The target is a blue (type 1) copper domain-containing protein from Actinomycetota. Its binding site is built almost entirely from loops, and the binder is an 88-residue helical miniprotein.

Target sequence: MQRSTKVTLAAVLFSSVLAACGGSSASESVVIPDTVGLEVHAVSGLKFDASSYTATAGDIEVAYVNEDSIRHTLVVVEGDTKVGSFELKVNKSGDVDLGTINLPAGNYVLLCTVPGHQNMKADLTVK

Starting binder: GEEELAKRIVKRVVKLVGPGKVSPEQVQKLYEILLSVNPKFLKKFAKNVDKMKSVKDVIKFVEKNRNEIEKEDYEDLMNILKKFEALQ

Computed backbone of the complex, before any changes:
């Protein structure tokens, strides 16, 4: 009965319900809690697994999953300004980090801040 | 900038391993690891890499400077360099 922390394997079936459309990214390494409202994967080639994401305004639980072999970070930017102190970090293949960010509806950018990864970014639309 | 420095290091290291021994995927991975290291270490590496005569020399240089490298970057760099040494 694993609820508050690392939950393994089975949750892929729930949150990636939409995975029926081929959305499964790193389903075998860790189970993502069904309370997660934004799931982002770092993948090979210094990029995220999508160029755009959506989330529901308010308190958003974010899961960051590393499918790559090198370290990556995740921050949220509005315009030219980093939103608060929110930062997720993953260091090696299979790592997952979780955090919560409060975002009003709007348009944001997800970035990796590792040196040399400045083109690693995606749009985030919050409704 | 950092891309030029990383490319210079990659070019030298691949030459030390030998023609045809390093796959394009391995070249790209080394480049990406070098882009991830802090710029101060990257500059120091690029400044010294032409003086190195083997992959073993490269490994020794990286080991000597490990306190200037993020732990995860050091591990990644050492892992790929040891694979390159095994190809020589």
């Amino acid at each position: 009965m694993q609820r508050s922390t690392k939950v393994t394997l089975a949750a892929v079936l729930f949150s990636s319900v939409l995975a029926a459309c081929g959305g499964s990214s790193a389903s075998e390494s860790v189970v993502i809690p069904d309370t997660v409202g934004l799931e982002v994967h770092a993948v090979s080639g210094l990029k995220f697994d999508a160029s755009s994401y959506t989330a529901t305004a308010g308190d958003i639980e974010v899961a960051y999953v590393n499918e790559d072999s090198i370290r990556h970070t995740l921050v949220v930017v509005e315009g030219d300004t980093k939103v608060g102190s929110f930062e997720l970090k993953v260091n090696k293949s299979g790592d997952v980090d979780l955090g919560t960010i409060n975002l009003p509806a709007g348009n944001y950018v997800l970035l990796c801040t590792v040196p040399g990864h400045q083109n690693m970014k995606a749009d985030l639309t919050v409704k | 900038g950092e891309e030029e420095l990383a490319k210079r290091i990659v070019k030298r290291v691949v030459k030390l391993v030998g023609p045809g021994k390093v796959s394009p995927e391995q070249v790209q991975k080394l480049y990406e690891i070098l882009l991830s290291v802090n710029p101060k270490f990257l500059k120091k590496f690029a400044k010294n890499v032409d003086k190195m005569k083997s992959v073993k020399d490269v490994i020794k240089f990286v080991e000597k400077n490990r306190n200037e490298i993020e732990k995860e970057d050091y591990e990644d760099l050492m892992n790929i360099l040891k694979k390159f040494e095994a190809l020589q």

The site takes in target residues S44 to L46, D68 to R71, N91 and K92, and V114 to Q118, of which only L46 lies in a strand. The binder faces it with helix 2, helix 5 and the loop leading into helix 5. Nothing has been measured at the bench: all structures and all changes in binding are computed predictions. Each round alters the current lead, which at first is the starting binder.

Round 1 makes the swap E32F in helix 2, where the glutamate rests against target L46. Predicted affinity is much lower, and the variant cannot be placed reliably on the target. A leucine neighbour might seem to invite an aromatic ring, but the ring may be too bulky, or the lost carboxylate may matter.

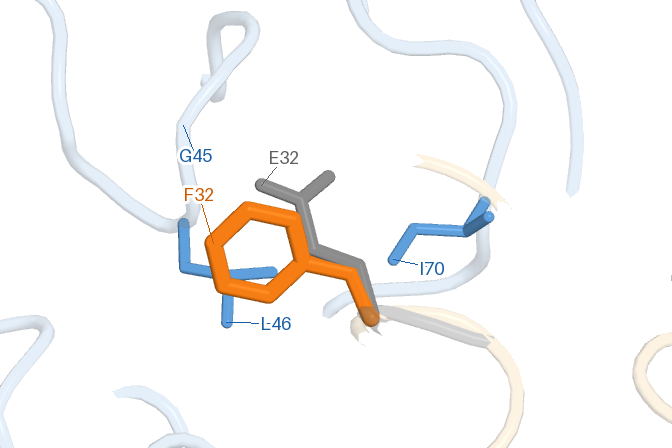
E32F laid onto the earlier design's pose, with the old side chain gray, the new one orange, and target G45, L46 and I70 blue. The close-ups each come from a single predicted structure, whose polar contacts are dashed; the text goes by what most predictions agree on, which may be fewer bonds.

Round 2 tries K29Y+D73N. In helix 2, K29 forms a salt bridge with target D68 and a hydrogen bond to target S69; in helix 5, D73 lies against target R71 and pairs with its charge. The variant is far inferior by the score, and no dependable binding mode emerges. Removing the charges behind both salt bridges is a likely cause, though the two swaps cannot be judged separately.

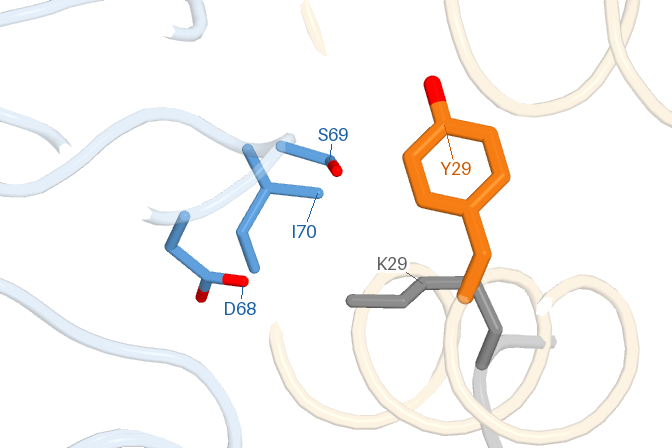
K29Y beside target D68, S69 and I70.

In round 3, E32Q replaces the glutamate next to target L46 with its amide. Predicted affinity is again much lower, with the binder's placement uncertain. Since glutamine has nearly the same shape, charge seems to be what both swaps here have sacrificed, although contact with a leucine does not explain why it is needed.

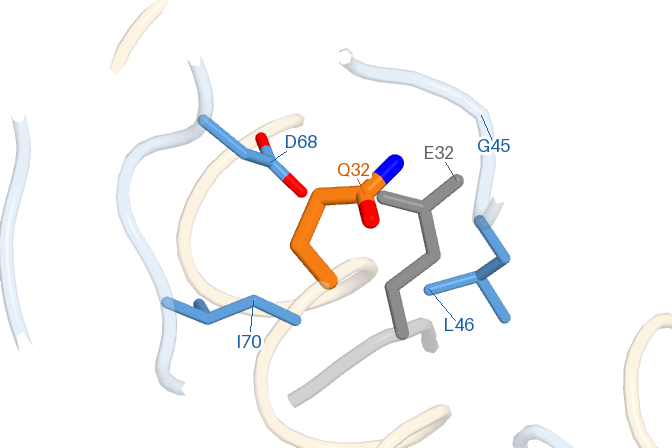
E32Q with target G45, L46, D68 and I70.

Round 4 introduces E72Y in helix 5, where the glutamate lies along target R71 and N91. Predicted affinity is much higher, and the variant becomes the current lead. The tyrosine settles against target N91 and K92. Its flat ring probably offers a broad surface to the asparagine and to the lysine's hydrocarbon stem.

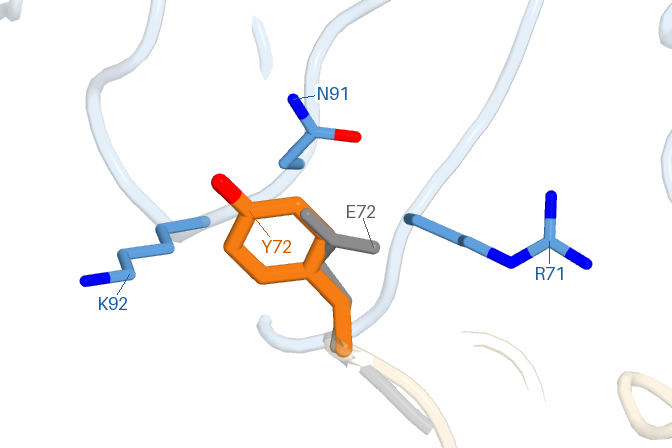
E72Y near target R71, N91 and K92.

Round 5 combines K29M+Y72Q, altering the lysine that engages target D68 and S69 and the tyrosine that covers target N91 and K92. By the score, the pair is far inferior to the current lead. M29 only grazes target S69, while Q72 meets target R71 and N91 but misses K92. The loss of the salt bridge and the loss of the ring could each contribute.

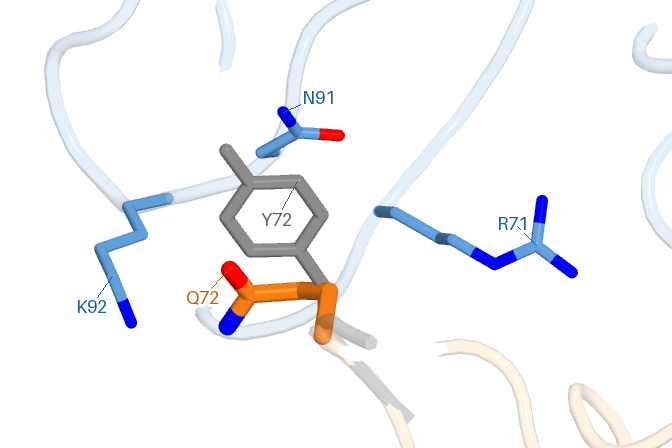
Y72Q alongside target R71, N91 and K92.

With K29E, round 6 reverses the charge of the binder residue paired with target D68 and bonded to target S69. The result is a much lower predicted affinity and no trustworthy model of the complex. An acid would probably repel D68, and every replacement of K29 so far removes the positive charge that complements it.

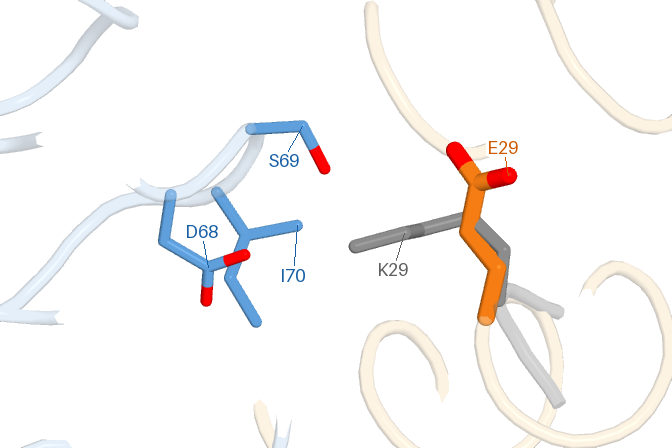
K29E facing target D68, S69 and I70.

Round 7 tests I33Q in helix 2, at an isoleucine in light contact with target I70. The variant is inferior by the score. Glutamine touches I70 just as lightly, but the hydrogen bond from binder K29 to target S69 disappears. A polar amide is plausibly a poorer neighbour for the target's isoleucine, and it may also disturb how the helix sits.

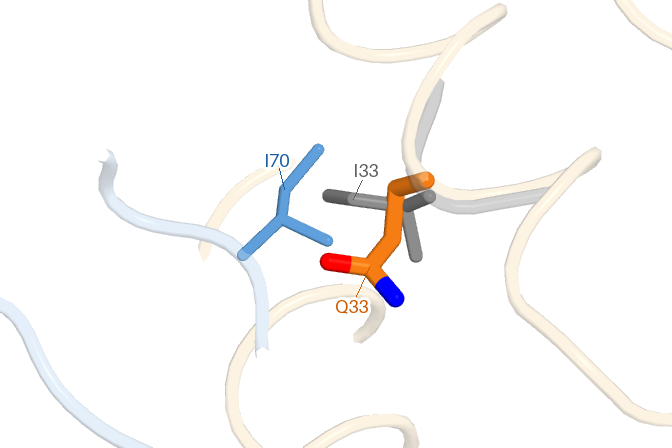
I33Q next to target I70.

Round 8 makes N38G in the loop after helix 2, where the asparagine has no lasting contact with the target. Predicted affinity is higher, so the swap joins Y72 in the current lead. G38 brushes target P115, and elsewhere binder E75 gains a salt bridge with target K92. Glycine allows backbone angles that most residues resist, which may let the binder seat itself more comfortably.

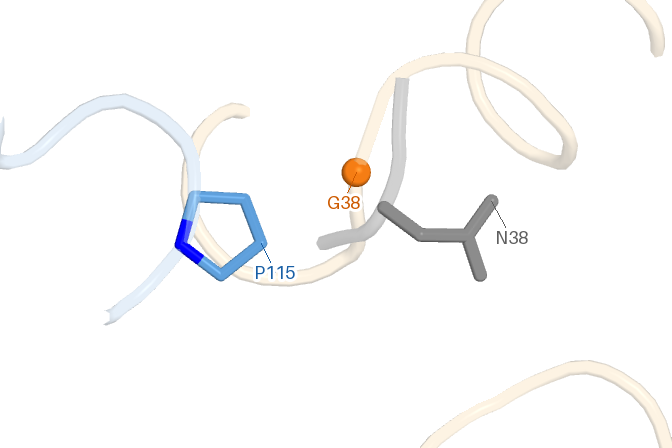
N38G near target P115.

In round 9 the swap is E2Q, at a helix 1 residue that does not consistently reach the target. Predicted affinity is essentially unchanged, and the swap is not kept. Q2 skims target G116, and the bridge from binder E75 to target K92 is lost, suggesting that neither contact carries much weight.

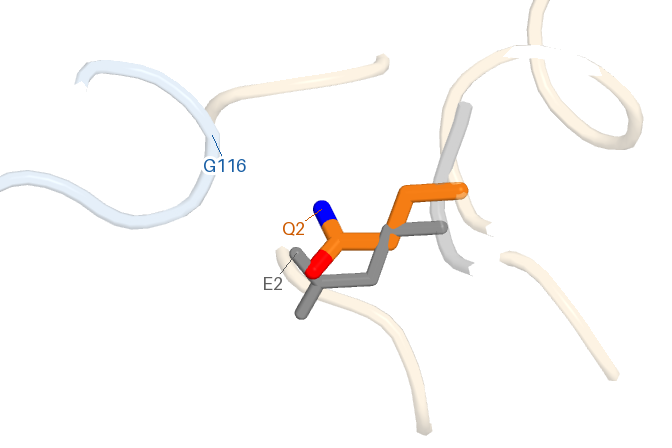
E2Q with target G116.

Round 10 pairs K7R+D76A. K7, in helix 1, has no regular partner on the target, while D76, in helix 5, sits at the fringe of target S69, I70 and R71. This variant is superior by the score, and both swaps are carried forward.

R7 still lacks a steady contact, and A76 just reaches target S69. The larger changes are in helix 2: K29 trades its hydrogen bond to target S69 for one to S44 and leans on target I70, while E32 now meets target G45. Trimming an unpaired acid may let the surfaces fit more closely, but a contribution from R7 cannot be excluded.

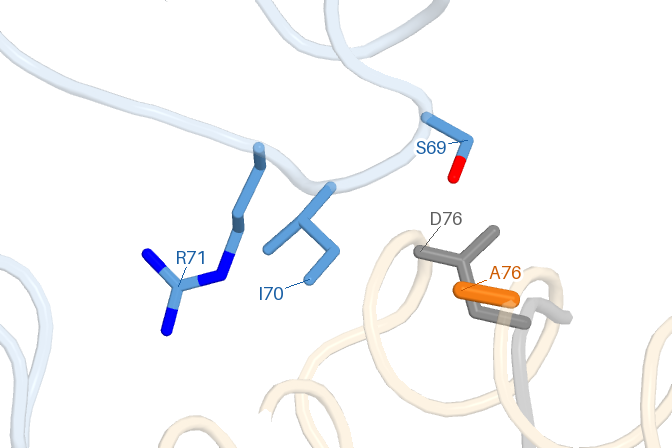
D76A beside target S69, I70 and R71.

Round 11 tries F84L in helix 5, at a phenylalanine with no persistent target contact. By the score it is level with the current lead, which stays in place. Leucine does not engage the target either, and the bridge between binder E75 and target K92 again vanishes at no evident cost.

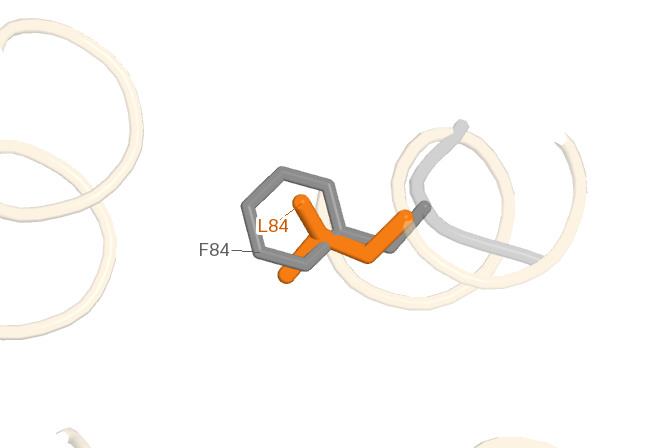
F84L, with no target residue near enough to be drawn.

Round 12 applies G38N+Y72F. The glycine lies lightly against target P115, and the tyrosine by now contacts target R71 as well as N91 and K92. Predicted affinity is lower. N38 loses touch with P115, whereas F72 keeps all of the tyrosine's partners and binder S36 comes to rest on target H117. Undoing the glycine swap could account for the decline, so this round does not establish a need for the tyrosine's hydroxyl.

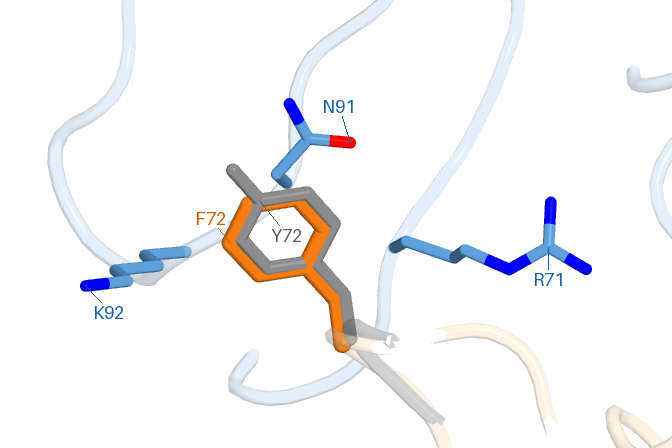
Y72F among target R71, N91 and K92.

Round 13 makes Y72Q alone, replacing the ring that spans target R71, N91 and K92. The variant proves far inferior by the score. Glutamine retains R71 and N91 but not K92, which also loses its salt bridge to binder E75. This single swap supports the inference that the ring covers the patch better than a slender polar chain does.

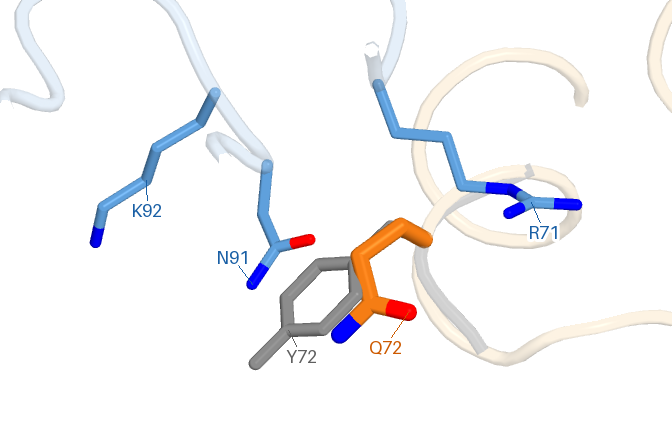
Y72Q with target R71, N91 and K92.

Round 14 changes neighbours in helix 2 with L35W+S36N. The leucine makes glancing contact with target L46, P115 and G116, and the serine forms a hydrogen bond to target H117. Predicted affinity is much lower, and the binder has no well-defined position. Both replacements are larger, so crowding is plausible, as is loss of the hydrogen bond, but neither swap can be singled out.

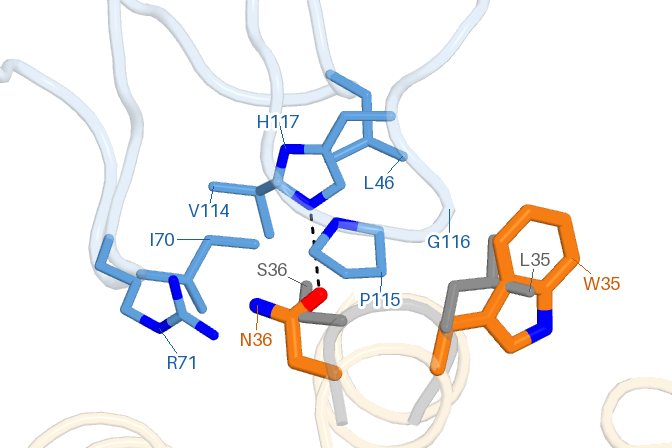
L35W+S36N near target L46, I70, R71 and V114 to H117.

In round 15, E70D+Y72S shortens the binder's loop glutamate, which rests on target R71, and removes the ring lying across target R71, N91 and K92. The pair is inferior by the score. D70 stays against R71 and adds a salt bridge to it, while S72 contacts only N91. The new charge pair apparently fails to make up for the lost aromatic surface.

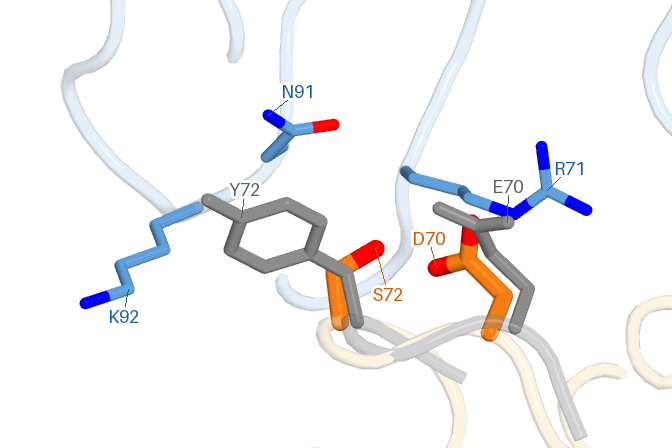
E70D+Y72S beside target R71, N91 and K92.

Round 16 tests K29T+E32N. Binder K29 now engages target S44, D68 and I70, while binder E32 lies against target G45 and L46, close to the like charge of D68. Predicted affinity is much lower, and no convincing complex is modelled. This fits the earlier losses on removing either charge, and the shorter side chains may also fail to reach their partners.

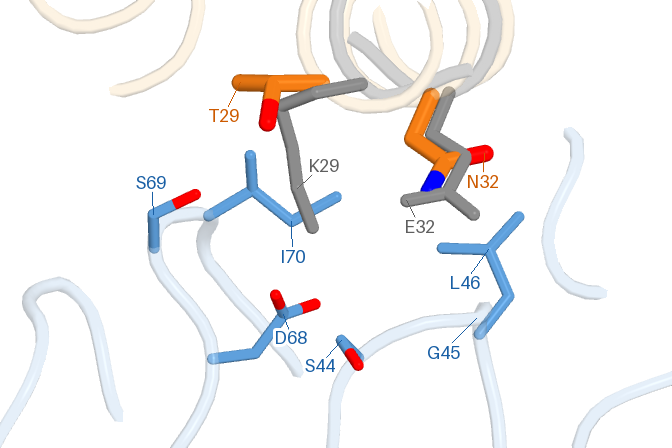
K29T+E32N with target S44 to L46 and D68 to I70.

Round 17 brings I33M+E70Y. The binder's isoleucine now sits against target I70, and its loop glutamate against target R71. Predicted affinity is higher, and the variant becomes the current lead. M33 and Y70 keep those respective partners, and binder S36 gains close contact with target H117. Binder Y72 leaves target R71, and the bridge from binder E75 to target K92 is lost. Flexible methionine may mould itself to the isoleucine, and aromatic rings often associate well with arginine, but the gain belongs to the pair.

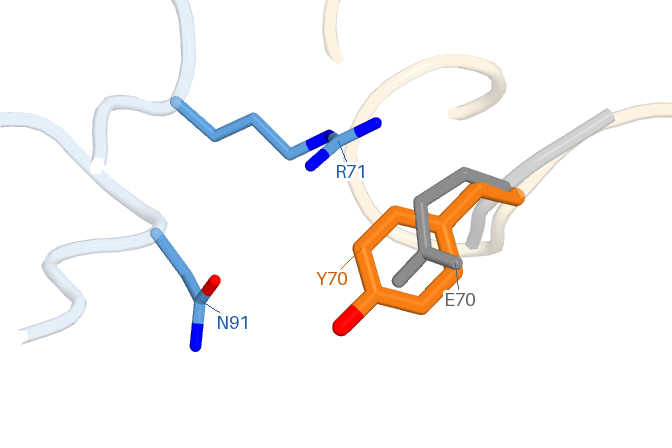
E70Y near target R71 and N91.

The best design overall carries K7R+I33M+N38G+E70Y+E72Y+D76A. Its predicted affinity is much higher than that of the starting binder, and its interface is modelled with confidence.

Final binder: GEEELARRIVKRVVKLVGPGKVSPEQVQKLYEMLLSVGPKFLKKFAKNVDKMKSVKDVIKFVEKNRNEIYKYDYEALMNILKKFEALQ

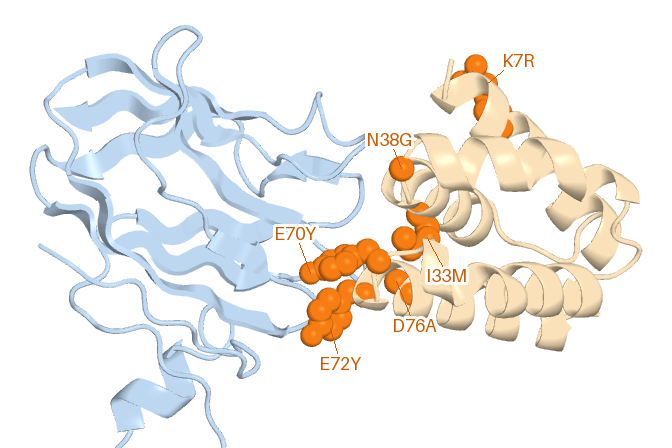
The whole final complex, with the target pale blue, the binder pale orange and the side chains that differ from the start as orange spheres.

Against this target, the predictions favor charged anchors flanked by nonpolar and aromatic packing. In helix 2, that means lysine at 29 to pair with target D68, glutamate at 32 beside target G45 and L46, and a nonpolar side chain such as methionine at 33 against target I70. Serine at 36 bonds to target H117 and aspartate at 73 pairs with target R71; both look worth keeping, although each is changed only alongside another swap. The clearest gain comes from tyrosine at 72, lying over target N91 and K92. Glycine is favored at 38, while tyrosine at 70 against target R71 and alanine at 76 have support only as members of pairs.

The predictions argue against removing or reversing the charge at binder position 29, neutralizing 32, placing a polar amide at 33, enlarging 35 and 36 together, or exchanging the ring at 72 for a smaller polar side chain.